# Shaping a minibinder for phosphoheptose isomerase

The target was bacterial phosphoheptose isomerase: MKAAAELAASAAAMASLAADTAICASVDQAASLVVASLRDGGKLLLCGNGGSAADAQHWAAELVSRFQYDRPGLAAIALTTDSSIMTAIGNDYGYERLFARQIEALGRAGDVLFALSTSGNSPNILAALTTARGMGIGCVGFTGGSGGKMVGLCDIALVMPSTNTARIQEGHEAVGHAICGMIEHQIFPKNATPDVSLDRDLPGGGV

The starting minibinder was: MVEELLRLLRRDFSEADYEELRRRLDAAAETVGVDPPEVRLLVAMKRAAKIVLDGEGSPAERRREAREFLRAALRR

Computed backbone of the complex, before any changes:
Amino acid sequence: MKAAAELAASAAAMASLAADTAICASVDQAASLVVASLRDGGKLLLCGNGGSAADAQHWAAELVSRFQYDRPGLAAIALTTDSSIMTAIGNDYGYERLFARQIEALGRAGDVLFALSTSGNSPNILAALTTARGMGIGCVGFTGGSGGKMVGLCDIALVMPSTNTARIQEGHEAVGHAICGMIEHQIFPKNATPDVSLDRDLPGGGV
Amino acid sequence: MVEELLRLLRRDFSEADYEELRRRLDAAAETVGVDPPEVRLLVAMKRAAKIVLDGEGSPAERRREAREFLRAALRR
């Protein structure tokens, strides 16, 4: 295995994703669903396991702090970060209830859930989606391959065109950053600051 | 489209009715584009249809639940 081959596989997956007009339209609609929620005083909840737990908190940070330019915070909570909550739920109700119980306590009708599962079959993600649906929370799923069982529980299912976990998570990250940028731009458009001659077209700070 | 969905929710749904509703909602999605209030409404309508077809309880209970959900979405 060589780095060039691995990076070529990643590039091919990104090219396939960008060429898929249906999934790109769904990505745009996922961003708009979150924008509508945030404008009405709702919030984004995010959950996932392993690398997808990291993605959840990564995207929450992009919204709560900033993504590409300075602006007020946007309401997002990753359900993957509070070890006291997670160990309590795991001990008291089992790991399958890990995200669902937090959604019961913190979610409100009109919020949006981003639920991440590369297989689409993670039991605690399926439970989270089932709970969110019963509470009137919009459900956006991030998955891959066939989409698994979670597709039927999502209002919008973003199915990466791969069965390889690494490629799926790379697609999730690319889509997640695109969504964060679209949300930031739609709620707080980058106004013409009285522009000094600085190049405003430069990408925001980090990727 | 909302009025039509509310009318359909007052009677029994078949799989054929669900497929027709899905086709019409998918077509509406192409015209709605990415306007946030319209996307939120479209998503709410799709979920209301799914409550009727895949929800728990009697058909009448599912239709009532779907109508209440959709009306709540309209108030936002």

The structures and binding effects described here all came from computation, and none was measured.

## Binder helix 3 and the loop leading into it

With P36R, predicted binding weakened. This change put a long, charged arginine in place of a rigid proline in the binder's helix 3. Neither the starting design nor the mutant could be placed reliably on the target, so I had no contacts to explain the loss.

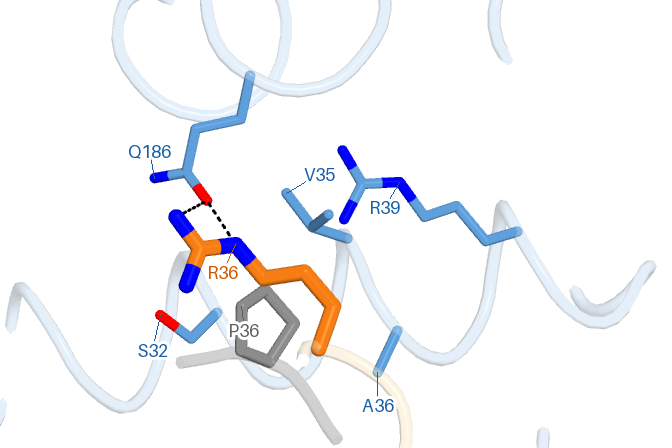
P36R near target S32, V35, A36, R39 and Q186, with the old side chain gray, the new one orange and target residues blue. In every panel, a dashed line is a polar contact in that particular model; a bond that most other predictions lack is treated as absent in the text.

Here was my read on V34T: a probable gain in predicted affinity. The binder now took up a defined position, with its loop residue T34 resting against target D28 and making a backbone hydrogen bond to target S32. Threonine keeps valine's branched shape but adds a hydroxyl, which may have suited these polar neighbours. V34T was carried forward.

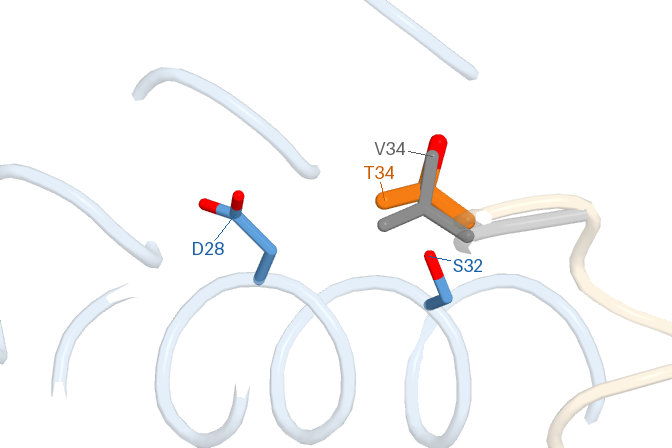
V34T beside target D28 and S32.

In the I51Q mutant, interaction with the target was predicted to be disfavored. Binder I51, in helix 3, had no lasting target contact, yet glutamine there left the binder's placement uncertain. Perhaps the isoleucine supported the binder's own fold.

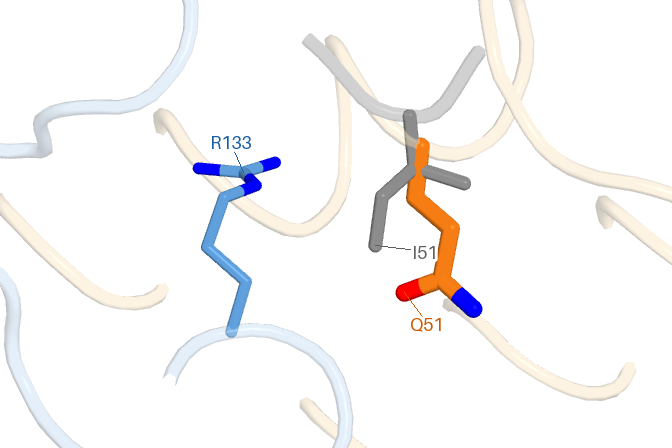
I51Q with target R133.

Computationally, the binder carrying K50A bound more favorably than the best design so far. The helix 3 lysine had only grazed target G152 and C154, and the alanine just brushed target R133. Removing a flexible, positive side chain near that arginine may have eased repulsion. K50A was kept alongside V34T.

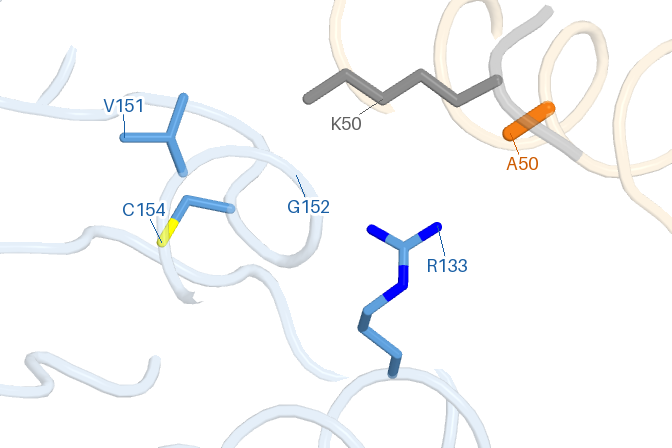
K50A near target R133, V151, G152 and C154.

## Binder helix 2

Following E15A, the modelled complex was less stable. Neither side chain at this helix 2 position made steady contact with the target. Elsewhere, binder A29 replaced binder G33 in making a backbone hydrogen bond to target Q29, and binder K46 lost its hydrogen bond to the backbone of target D155. The effect was presumably indirect.

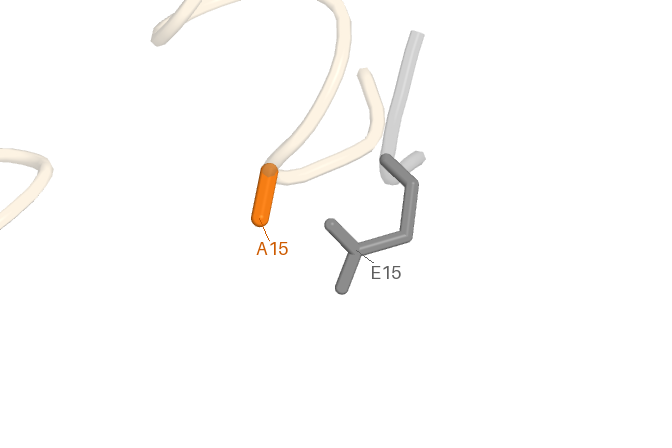
E15A, with the old binder laid onto the new pose and no target residue close enough to draw.

Given A28E, predicted binding dropped. This helix 2 position also lacked a steady target partner, before and after. The hydrogen bonds shifted as they had with E15A, while binder F69 settled against target G136 and binder R76 hydrogen-bonded to the backbone of target A109. Those new contacts were apparently not enough.

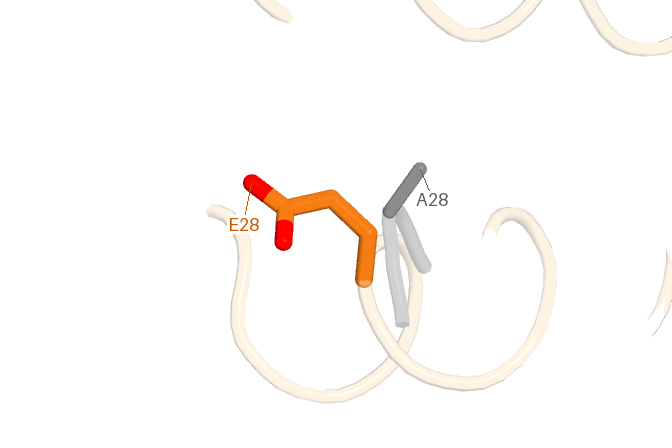
A28E, with no target residue near enough to show.

## The face of binder helix 3 and its neighbouring loop

With R40I, computed binding weakened sharply. Binder R40, in helix 3, had lain against target A36, whereas the mutant found no dependable position. Target D40 was nearby, so a long, positive side chain may have suited this spot better than a branched, oily one.

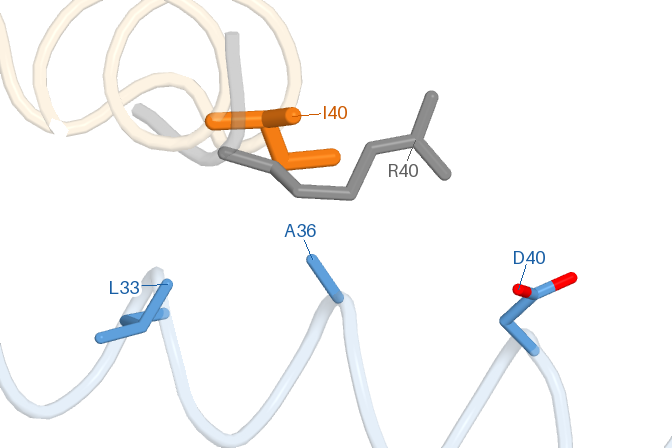
R40I near target L33, A36 and D40.

My read on G33S was a probable loss in modelled affinity. The binder's loop glycine had made a backbone hydrogen bond to target Q29, which serine only skimmed. Glycine allows backbone angles that other residues resist, and the loop may have relied on that freedom.

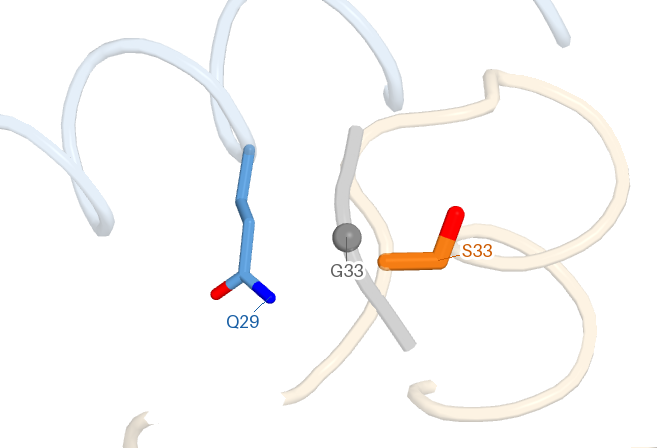
G33S beside target Q29.

In the V43N mutant, the predicted interaction was strongly disfavored. Binder V43 had nestled from helix 3 against target L33 and D155, but with asparagine no clear arrangement emerged. The two side chains are similar in size, so I suspected the cost of putting a polar amide against leucine.

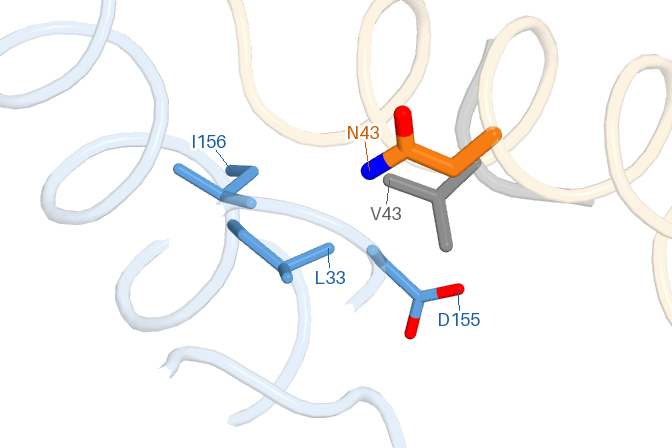
V43N laid onto the earlier design's pose, with target L33, D155 and I156.

Computationally, the binder carrying K46E bound far less favorably than the best design so far. The helix 3 lysine had donated a hydrogen bond to the backbone of target D155, and the mutant could not be placed with confidence. Glutamate cannot donate that bond, and the aspartate may also have repelled it.

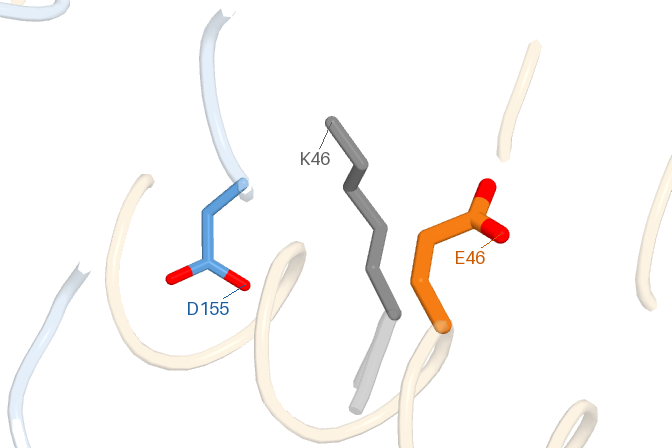
K46E laid onto the earlier design's pose, beside target D155.

## Binder helix 3 and the helices on either side

Following A29H and F69Y together, the complex was predicted to be less stable. Neither original residue had a steady target contact. Now binder H29, in helix 2, made backbone and side-chain hydrogen bonds to target Q29, and binder Y69, in helix 4, leaned on target G136. Binder R40 replaced binder V39 against target L33, and the binder's G33 and K46 hydrogen bonds disappeared. Those losses may have outweighed the gains, though I could not separate the two changes.

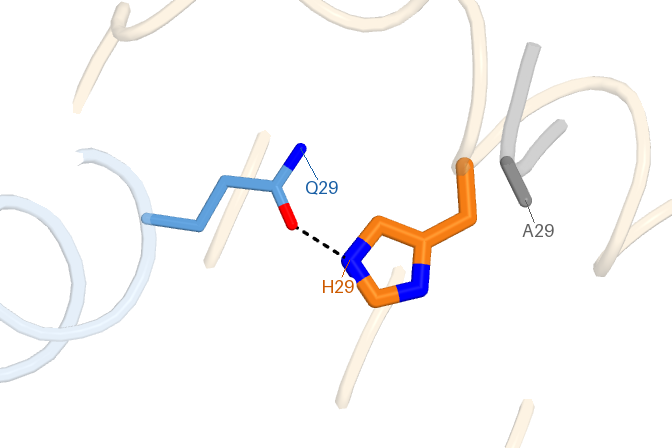
A29H beside target Q29.

Given A29H and A50K, expected binding fell steeply. The second change restored lysine where the binder's alanine had brushed target R133, and the mutant had no reliable placement. That agreed with the earlier preference for alanine, but the histidine could also have contributed.

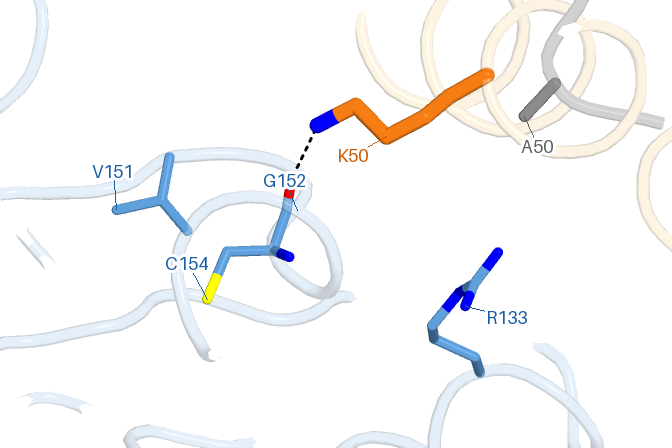
A50K near target R133, V151, G152 and C154.

With A28E and A72Q, modelled binding weakened. Binder E28 again found no steady partner, while Q72, in helix 4, just reached target A109 where alanine had made no lasting contact. Binder A29 gained its backbone bond to target Q29, and binder R40 met target L33. However, the binder's G33 and K46 bonds were lost and its R76 left target G110, perhaps a poor exchange overall.

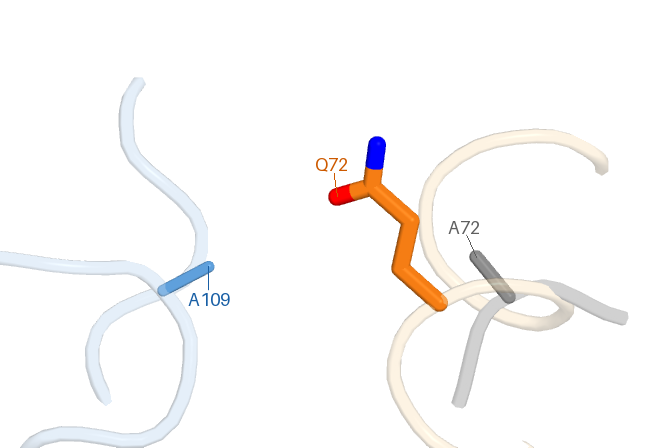
A72Q beside target A109.

My read on V43H was a large loss in predicted affinity. Valine's fit against target L33 and D155 again gave way to an uncertain placement. Histidine is bulkier than asparagine, but both are polar, which suggested that this patch preferred a compact hydrophobic partner.

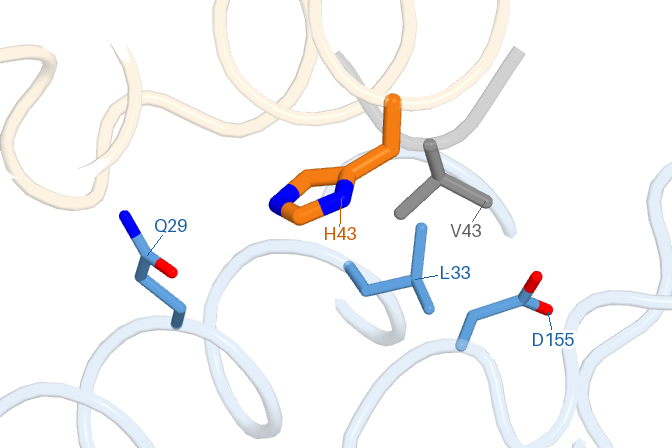
V43H laid onto the earlier design's pose, with target Q29, L33 and D155.

In the mutant combining A29H and L42Y, interaction with the target was predicted to be strongly favored. Where alanine had lacked a steady contact, binder H29 lay against target A22, A25 and S26, hydrogen-bonded to that serine and made a backbone hydrogen bond to target Q29. Binder E30 joined in, meeting target T21 and A22 and hydrogen-bonding to the threonine. The binder's G33 and K46 bonds went, as did its V39 contact with target L33.

Binder Y42, in helix 3, only grazed target Q29, as leucine had. The new contacts along the target helix plausibly explained the gain, but A29H had fared worse with other partners, so neither change earned the credit alone. Both were kept.

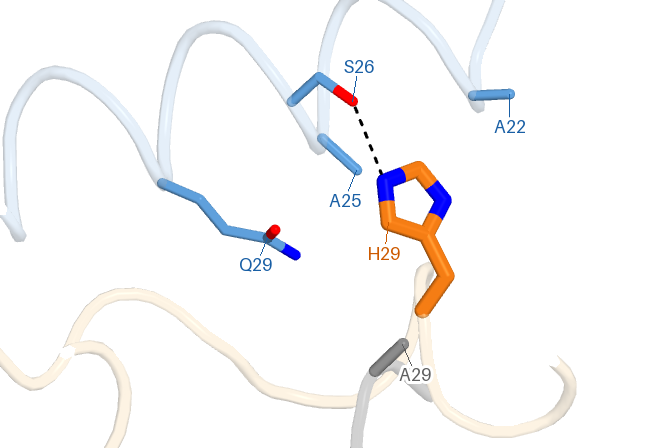
A29H with target A22, A25, S26 and Q29, the old binder laid onto the new pose.

## The whole interface

The best design overall carried A29H, V34T, L42Y and K50A, and was predicted to bind far better than the start, with a confidently modelled interface: MVEELLRLLRRDFSEADYEELRRRLDAAHETVGTDPPEVRLYVAMKRAAAIVLDGEGSPAERRREAREFLRAALRR

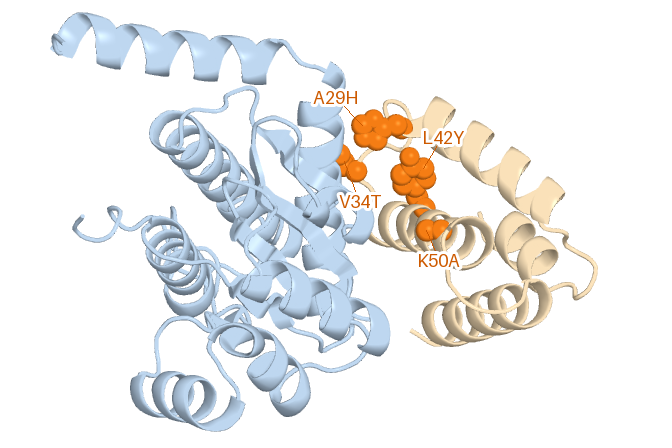
The final complex, with the target pale blue, the binder pale orange and side chains that differ from the start as orange spheres.

So what did this target want? Along its helical surface from T21 to A36, the predictions favored binder side chains that could both pack and hydrogen-bond: H29, accompanied by Y42, along with E30 and T34. Beside these they favored compact nonpolar residues, with binder P36 against target S32, V35 and A36, binder V39 against target Q29 and S32, and binder V43 against target L33 and D155.

Arginines completed the modelled interface. Binder R40 rested on target A36, and binder R76 formed a salt bridge with target D40. Binder R47 paired with target D155 and hydrogen-bonded to the backbones of target R133 and I137, despite the like charge nearby.

On the binder, the predictions favored keeping position 33 glycine, position 50 small and position 51 hydrophobic. Above all, they argued against polar side chains at 43, isoleucine at 40 and glutamate at 46.